The starting design is a nanobody of 123 residues, modelled against an addiction module antidote protein from Pseudomonadota.

Target sequence, possibly one domain of the protein: MNEFTDFDVAEHLKNPEDMAEYLEACFEEDTGDGLLIRSALNNIARAQGMTQVARDAGLGRESLYKALSSNGNPEFATIMKVMKALGLKLHATAI

Starting nanobody: QVQLVESGGGLVQPGGSLRLSCAASGRIPSAAFINWVRQPPGKGLEWVSGILWGGNLKVYADSVEGRFTIIRDNDKKMVYLQMTSLKTEDTAVYYCAKDLMIGTTRIPADDSEGQGTQVTVSS

Computed backbone of the complex, before any changes:
Amino acid sequence: MNEFTDFDVAEHLKNPEDMAEYLEACFEEDTGDGLLIRSALNNIARAQGMTQVARDAGLGRESLYKALSSNGNPEFATIMKVMKALGLKLHATAI
Amino acid sequence: QVQLVESGGGLVQPGGSLRLSCAASGRIPSAAFINWVRQPPGKGLEWVSGILWGGNLKVYADSVEGRFTIIRDNDKKMVYLQMTSLKTEDTAVYYCAKDLMIGTTRIPADDSEGQGTQVTVSS
């Protein structure tokens, strides 16, 4: 009998340093459209609890889900609120 | 189009040690996880450990934490699984697999990248 085994990164993002490393790796691979970044933020938010993240970001839970979905197109201000709620700070480096 | 090849399996006694190797050919994305999964005799696939290619994040199943160590060598494109304090229940074919979807994936028993390497822990 063959069953699938699941890997869910959200179950393993246990501290802010791991979350930041994961997000940075996703920035490295994103093609410029932000889909991978929003997917990463979704995984980090799931690790912390979507309801709590929405509260901390000043968003409705449905609004957070939509903003971080593959079909979302959130305003940059929304992304910054989510980043702050997740305990993450955005920095720029030359590539 | 990364190819992963496992090696280093063998027969060891309980309490013994063994190091598995996973050799990658091709580019591994920084956001990818390289995972070790195993299939014990007559059982389904079990996730064992994973490492983020572009960072220091290492993760372990509860059943192996403290006994197994995942190690990455980016220059050689190698991932290792250092196994110690081996138990008979660690007997399995071990595979390394790249995460096909960043973050959440379903790793089927025969969707691994290689033929696997047999680890047998027996007296």
């Amino acid at each position: 009998m063959n069953e699938f085994t699941d890997f869910d990164v959200a179950e393993h993002l246990k501290n802010p340093e791991d979350m930041a490393e994961y997000l940075e790796a996703c920035f490295e691979e994103d093609t410029g459209d932000g889909l991978l970044i929003r997917s990463a933020l979704n995984n980090i938010a799931r690790a912390q609890g979507m309801t709590q993240v929405a509260r901390d970001a000043g968003l409705g839970r449905e609004s957070l889900y939509k903003a971080l979905s593959s079909n979302g197109n959130p305003e940059f201000a929304t992304i910054m609120k989510v980043m702050k709620a997740l305990g993450l700070k955005l920095h720029a480096t030359a590539i | 189009q990364v190819q992963l090849v496992e090696s280093g399996g063998g027969l060891v006694q309980p309490g013994g040690s063994l190091r598995l190797s996973c050799a990658a050919s091709g580019r591994i994305p920084s956001a990818a996880f390289i995972n070790w999964v195993r299939q014990p005799p007559g059982k389904g696939l079990e996730w064992v450990s994973g490492i983020l290619w572009g960072g220091n994040l290492k993760v372990y199943a509860d059943s192996v934490e403290g006994r197994f160590t995942i190690i990455r060598d980016n220059d050689k494109k190698m991932v290792y699984l250092q196994m110690t304090s081996l138990k008979t229940e660690d007997t399995a074919v071990y595979y390394c697999a790249k995460d096909l979807m960043i973050g959440t994936t379903r790793i089927p028993a025969d969707d691994s990248e290689g033929q696997g390497t047999q680890v047998t822990v027996s007296s």

Every structure and binding effect here comes from prediction, and none from measurement. Residues are numbered sequentially along each chain, without an antibody numbering scheme.

The binder's long CDR3 loop runs beside a target strand, with backbone hydrogen bonds from binder G103, T105 and I107 to target V9, F7 and T5, respectively. Binder F33, V37, L45 and W47 pack against the same stretch. The other two CDR loops meet a target helix, where binder R27 forms a salt bridge with E29 and binder N56 hydrogen-bonds to E21.

Each variant is compared with the baseline, the best design so far, and all replacements are in the binder.

Is the P108R variant likely to gain or lose affinity for the target?

Result: It is likely to gain affinity. Late in CDR3, proline and arginine both lie against target F4, so that contact does not explain the gain. A freer backbone or a positive charge near the target's acidic N-terminus may help. P108R joins the baseline, although the backbone bonds from binder G103, T105 and I107 are no longer steady in the new model.

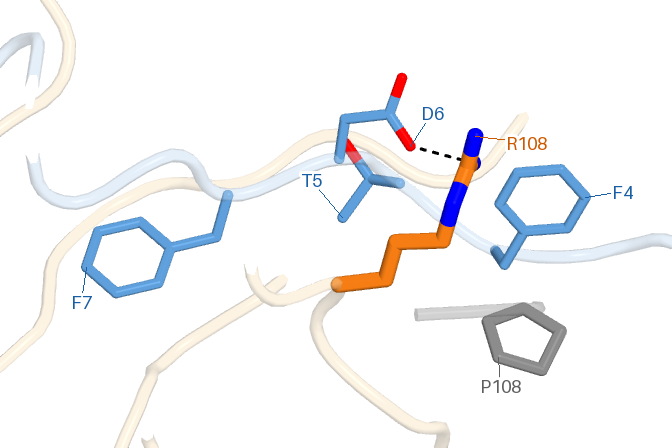
P108R near target F4, T5, D6 and F7, with the old binder overlaid on the new pose, the old side chain gray, the new one orange and target residues blue. The close-ups each come from a single predicted structure, whose polar contacts are dashed; a bond that most other predictions lack is treated as absent in the text.

True or false: with R106I, does the binder fall short of the baseline in predicted binding?

Result: True, it is predicted to bind less well. Binder R106 forms a salt bridge with D6 on the target strand. Isoleucine rests against target F4 instead, and this hydrophobic contact apparently cannot make up for the lost charge pair.

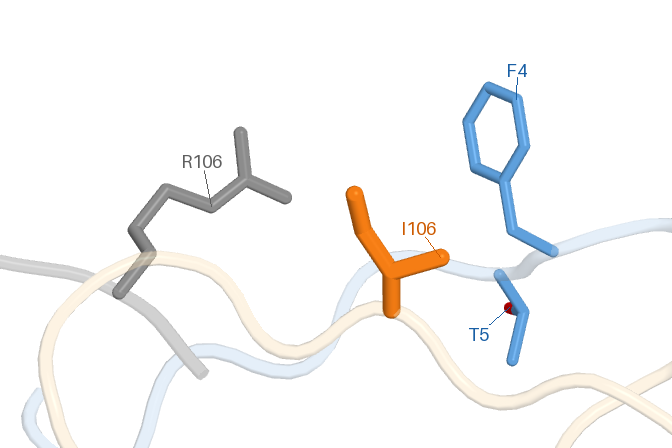
R106I in overlay, beside target F4 and T5.

Does G103Q strengthen how the binder holds onto the target?

Result: No, the computed binding gets weaker. Binder G103 has no consistent partner in this baseline, and glutamine only grazes target S39 and N43. Neighbouring I102 gains a backbone hydrogen bond to target S39, but the loop may depend more on a shape that glycine allows.

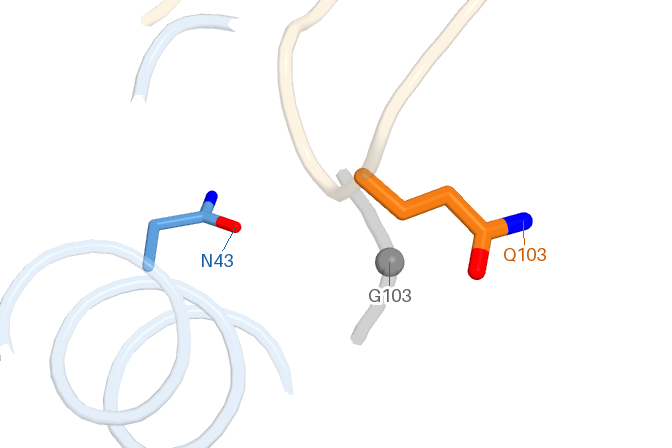
G103Q in overlay, with target N43.

Could I107G give the binder a tighter hold on the target?

Result: No, the predicted hold is far looser. Binder I107 only brushes target F7, while glycine makes a backbone-to-backbone hydrogen bond with target F4. The contacts do not account for so large a loss. Perhaps the isoleucine side chain supports the shape of CDR3.

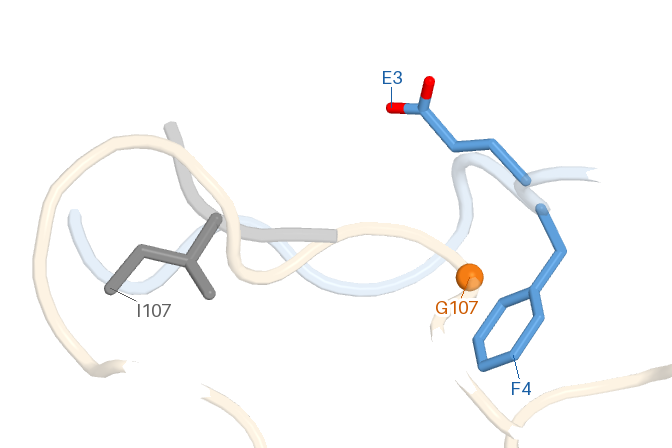
I107G in overlay, near target E3 and F4.

Does R27K/R108K strengthen binding to the target?

Result: No, binding is expected to weaken. In CDR1, lysine loses the salt bridge that R27 makes with target E29, while at 108 either side chain lies against target F4. Lysine keeps the charge but is shorter and offers fewer hydrogen bonds. The lost bridge is a plausible cause, though neither replacement is tested alone.

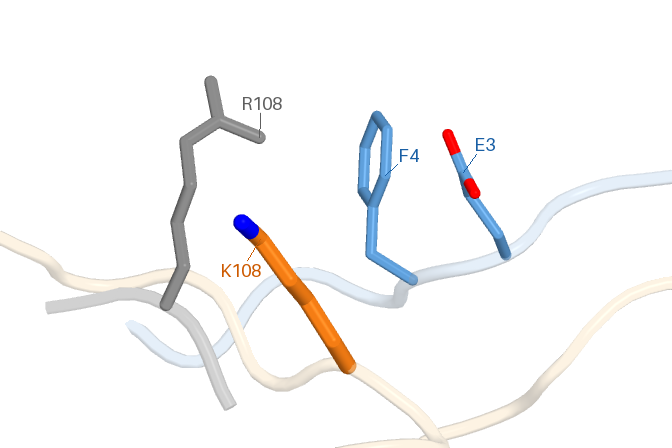
The R108K replacement in overlay, with target E3 and F4.

True or false: does L52F leave the binder with weaker predicted binding than the baseline?

Result: True, modelled binding is weaker. Binder L52, in CDR2, sits against E21 and A25 of the target helix. Phenylalanine also reaches target Y22, and binder A31 picks up target A25, but binder L57 loses its backbone hydrogen bond to target E21. The larger ring may push the loop out of its preferred position.

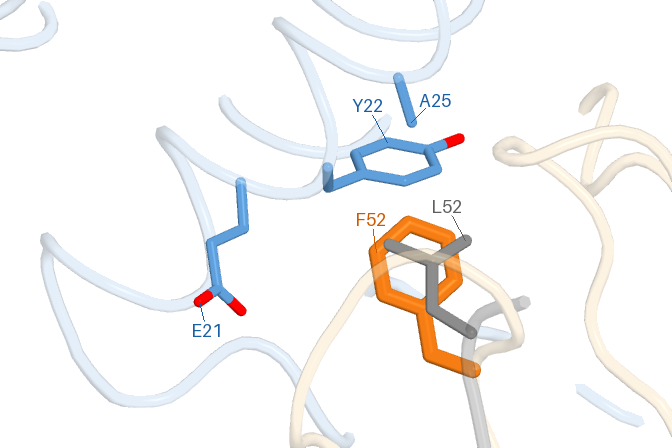
L52F beside target E21, Y22 and A25.

Does N35R strengthen the binder's grip on the target?

Result: No, the predicted grip weakens. Binder N35, on the sheet just after CDR1, lightly touches target F7, whereas arginine finds no lasting contact. A long, charged side chain probably suits the surroundings of this aromatic ring poorly.

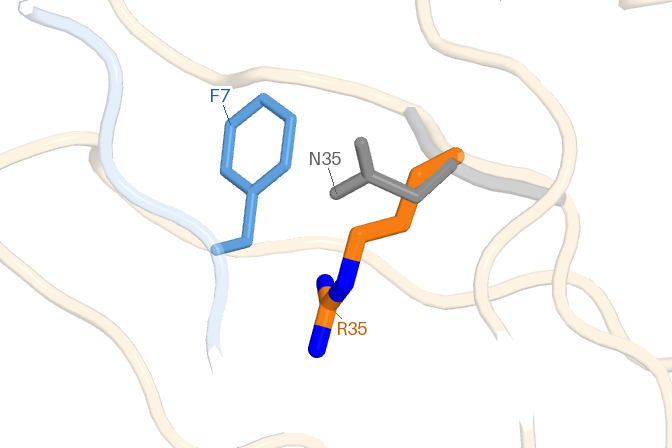
N35R near target F7.

Could M101A/T105P tighten the hold on the target?

Result: No, the modelled hold stays similar. Binder M101 lies against target F7, V9 and Y22; alanine keeps only V9 and adds a backbone hydrogen bond to target N43. Binder T105 just skims target D8, while proline packs against F7 and D8 and bonds to the F7 backbone. Gains and losses may cancel, and neither replacement is carried forward.

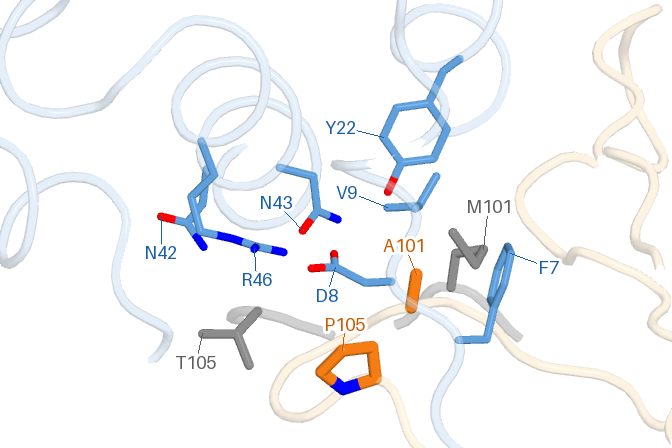
M101A/T105P among target F7, D8, V9, Y22 and N43.

Does I107V strengthen binding to the target?

Result: No, predicted binding gets weaker. Valine trades isoleucine's faint touch on target F7 for a main-chain hydrogen bond with target T5. As with glycine, a new backbone bond comes with a loss. The loss is smaller here, which suggests that hydrophobic bulk at 107 matters.

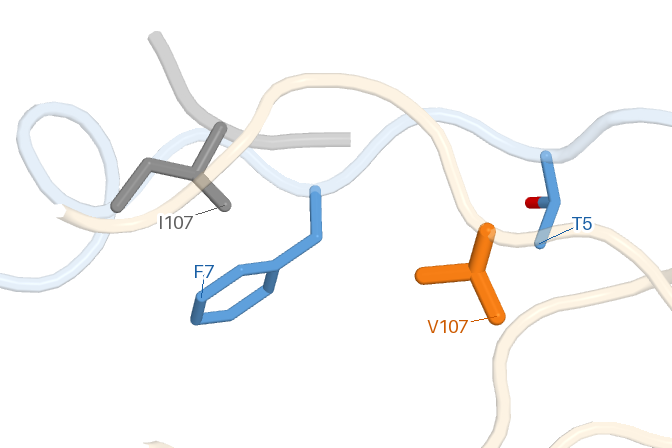
I107V in overlay, with target T5 and F7.

Is the R106Y variant likely to gain or lose affinity?

Result: It is likely to lose affinity. Tyrosine settles against target F4 and gives up the salt bridge to target D6. Elsewhere, binder I102 gains contact with target S39, and binder L45 loses contact with F4. Both an aliphatic and an aromatic side chain now fall short at 106, pointing to the value of arginine's charge.

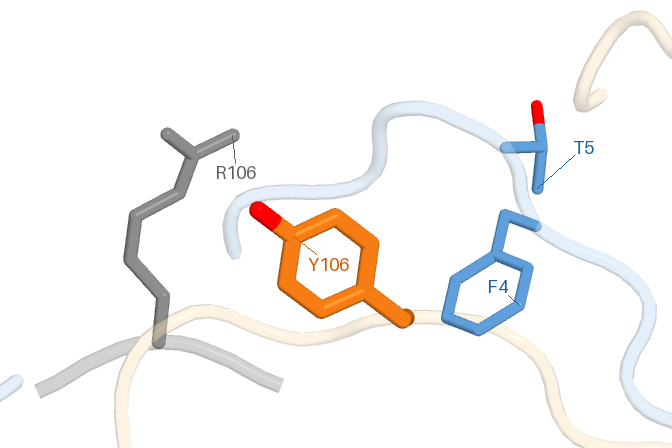
R106Y in overlay, beside target F4 and T5.

True or false: with I107K, is binding expected to drop below the baseline's?

Result: True, it is expected to drop. Isoleucine's light contact with target F7 gives way to an equally light one between lysine and target E3, with no salt bridge. Lysine has length, but it seems a poor substitute for a branched hydrophobic side chain here.

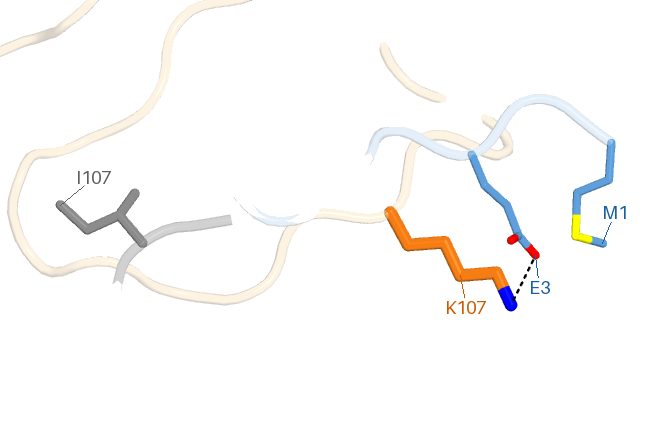
I107K in overlay, near target M1 and E3.

Does N56G strengthen how the binder holds onto the target?

Result: No, computed binding stays roughly where it was. At this CDR2 position, asparagine and glycine both make a backbone hydrogen bond with target E21. That bond survives without the side chain, which may explain the tolerance. The baseline keeps N56.

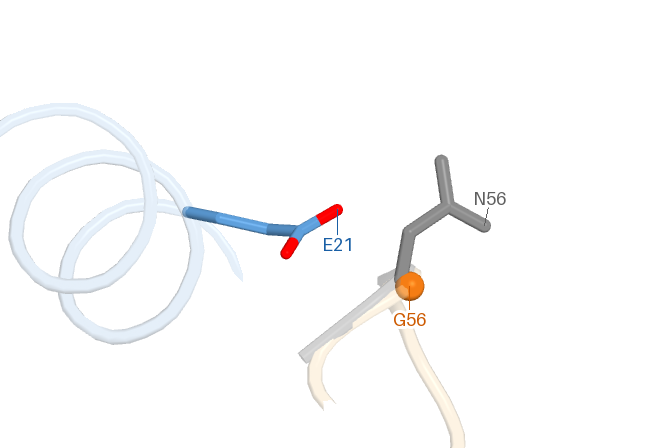
N56G beside target E21.

Could P29R/F33W give the binder a tighter hold?

Result: No, the predicted hold is much looser. Arginine at 29 keeps proline's packing against target E29 and adds a salt bridge to it, while tryptophan at 33 meets target F7 and V9 just as phenylalanine does. These contacts leave the loss unexplained. Removing proline may loosen CDR1, or tryptophan may crowd the hydrophobic patch, but the two effects cannot be separated.

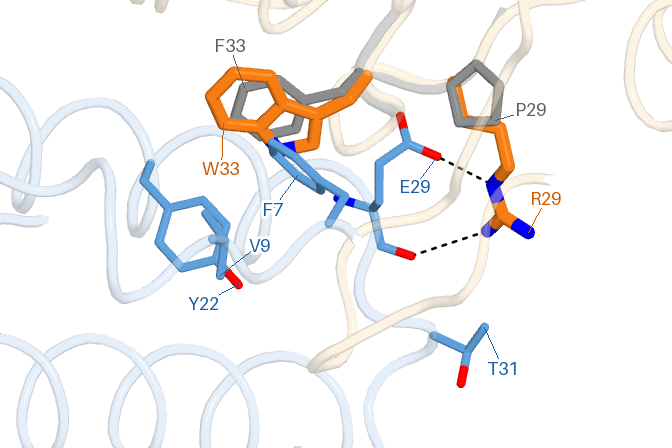
P29R/F33W with target F7, V9, Y22 and E29.

Does T105F/A109Y strengthen binding to the target?

Result: No, modelled binding gets weaker. Where binder T105 only grazes target D8, phenylalanine lies against target F7 and bonds to its backbone. Tyrosine at 109 reaches target M1, whereas alanine has no regular partner. The added contacts do not explain the decline; fitting two large rings into CDR3 may carry a cost.

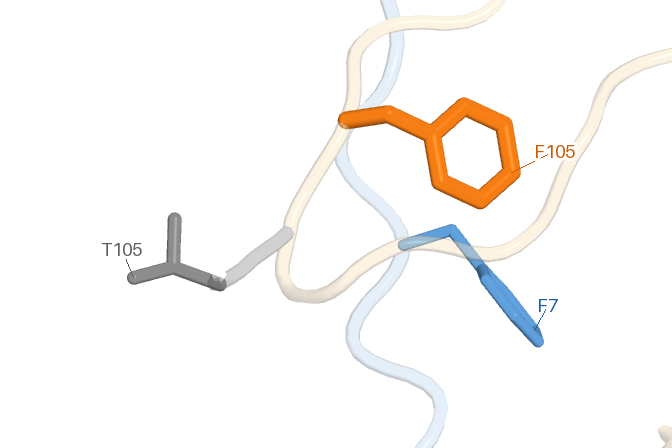
The T105F replacement in overlay, beside target F7.

Is the S30T/M101G variant likely to gain or lose affinity?

Result: It is likely to gain affinity. Binder S30 touches target E29 and makes a backbone hydrogen bond with it. Threonine keeps that bond, adds hydrogen bonds to E29 and the backbone of target A25, and packs against target E28. Meanwhile, glycine at 101 gives up methionine's packing against target F7, V9 and Y22, keeping only a slight touch on Y22. Better anchoring on the helix, more room for CDR3, or both may be responsible. Both replacements enter the baseline alongside P108R.

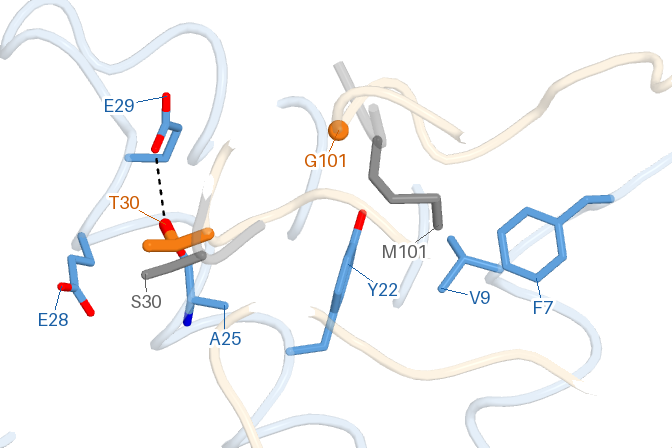
S30T/M101G with target F7, V9, Y22, A25, E28 and E29.

True or false: with I102H, is the binder predicted to bind less well than the baseline?

Result: False, it is predicted to bind better. Binder I102, in CDR3, only brushes target S39 and N43. With histidine, the position makes a backbone hydrogen bond to N43, so a more polar residue seems to suit this polar helix surface. I102H is carried forward. In this baseline, binder G103, T105 and I107 all pair with the backbone of the target strand.

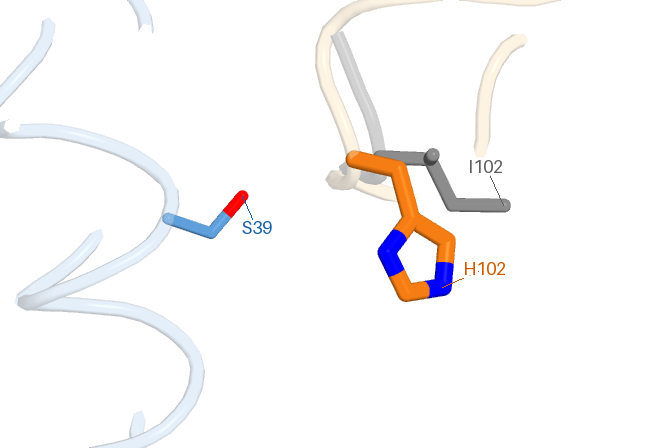
I102H near target S39.

Does T105P, on its own, strengthen the binder's hold on the target?

Result: No, predicted binding gets far weaker. Proline packs against target F7 and D8 but loses threonine's backbone bond to F7. Binder I107 gains contact with F7, yet binder N35 and D99 lose theirs, and binder V37 parts from target T5. Proline has no backbone NH and may distort the strand pairing. It is tolerated alongside M101A in the earlier baseline, perhaps because T105 has no steady backbone bond to lose there.

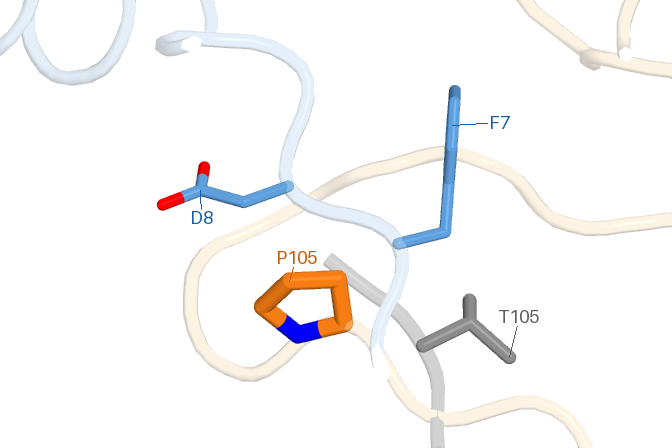
T105P beside target F7 and D8.

Could T104V give the binder a tighter hold?

Result: No, the computed hold is looser. Binder T104 rests against target D8, and valine touches both D6 and D8. Binder G101 gains a backbone hydrogen bond to target Y22, but those from binder H102 to target N43 and binder G103 to target V9 disappear. Valine has threonine's shape with a methyl in place of the hydroxyl, probably a poor match for two aspartates.

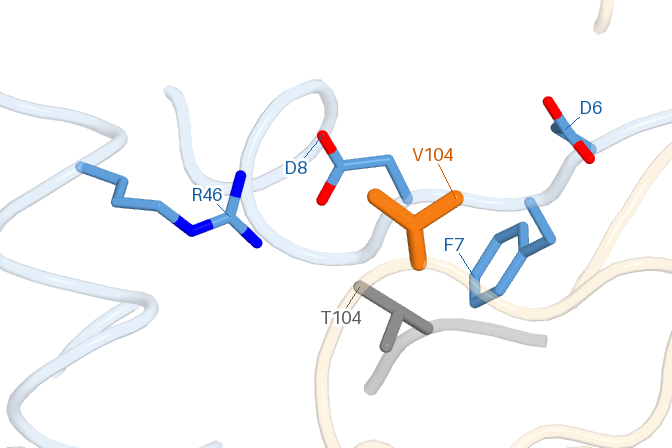
T104V among target D6, F7, D8 and R46.

Does T104Y strengthen binding to the target?

Result: No, predicted binding stays about the same. Tyrosine keeps threonine's contact with target D8, and it both touches and hydrogen-bonds to target D6. Taken with the valine variant, this suggests that a hydroxyl matters more than size at 104. The baseline keeps threonine.

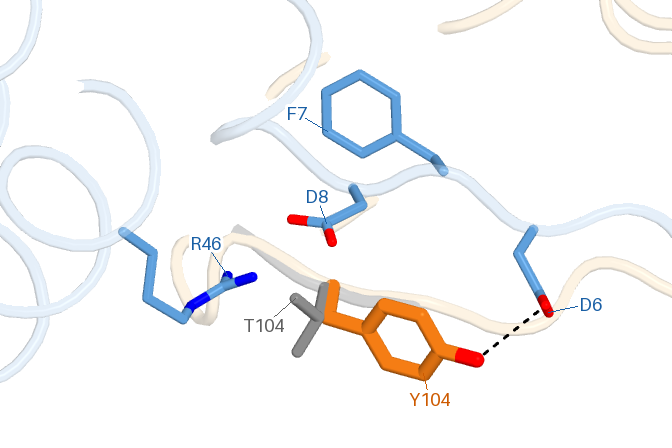
T104Y among target D6, F7, D8 and R46.

The best design overall is S30T/M101G/I102H/P108R. Its predicted binding is far better than that of the starting design, and its interface is modelled with confidence.

Final nanobody: QVQLVESGGGLVQPGGSLRLSCAASGRIPTAAFINWVRQPPGKGLEWVSGILWGGNLKVYADSVEGRFTIIRDNDKKMVYLQMTSLKTEDTAVYYCAKDLGHGTTRIRADDSEGQGTQVTVSS

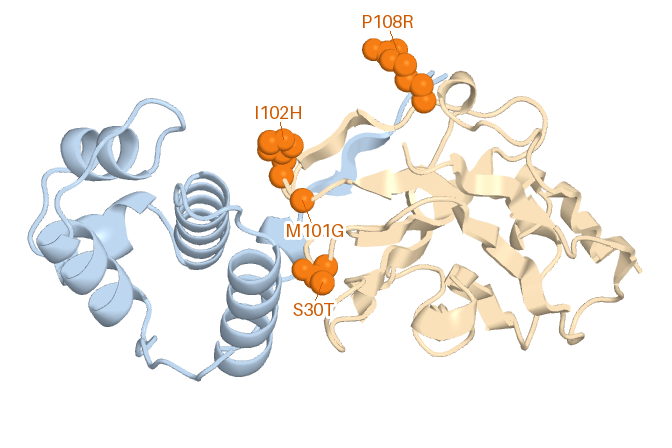
The whole final complex, with the target pale blue, the binder pale orange and the side chains that differ from the start shown as orange spheres.

What, then, does this target want from a binder? The predictions favor a CDR3 that pairs with the target strand through the backbones of binder G103, T105 and I107. Along that loop they favor histidine at 102 near target N43, glycine at 103, a hydroxyl-bearing side chain at 104 and threonine at 105. Arginine at 106 answers target D6, isoleucine is preferred at 107, and arginine does better than proline at 108.

Beside the strand, binder F33 and W47 cover target F7 in the model. On the helix, the predictions favor leucine at binder position 52, arginine at 27 facing target E29, and threonine at 30 together with glycine at 101, although the evidence for 27, 30 and 101 comes only from paired replacements. The side chain at 56 appears dispensable.

The predictions weigh against removing the charge at 106, shrinking or charging 107, and placing arginine at 35, phenylalanine at 52 or valine at 104. They also disfavor proline at 105 once that position is paired with the strand, as well as the combinations P29R/F33W and T105F/A109Y. An added contact often comes with weaker predicted binding here, so each one has to be weighed against the backbone pairing, salt bridges and loop shape it may disturb.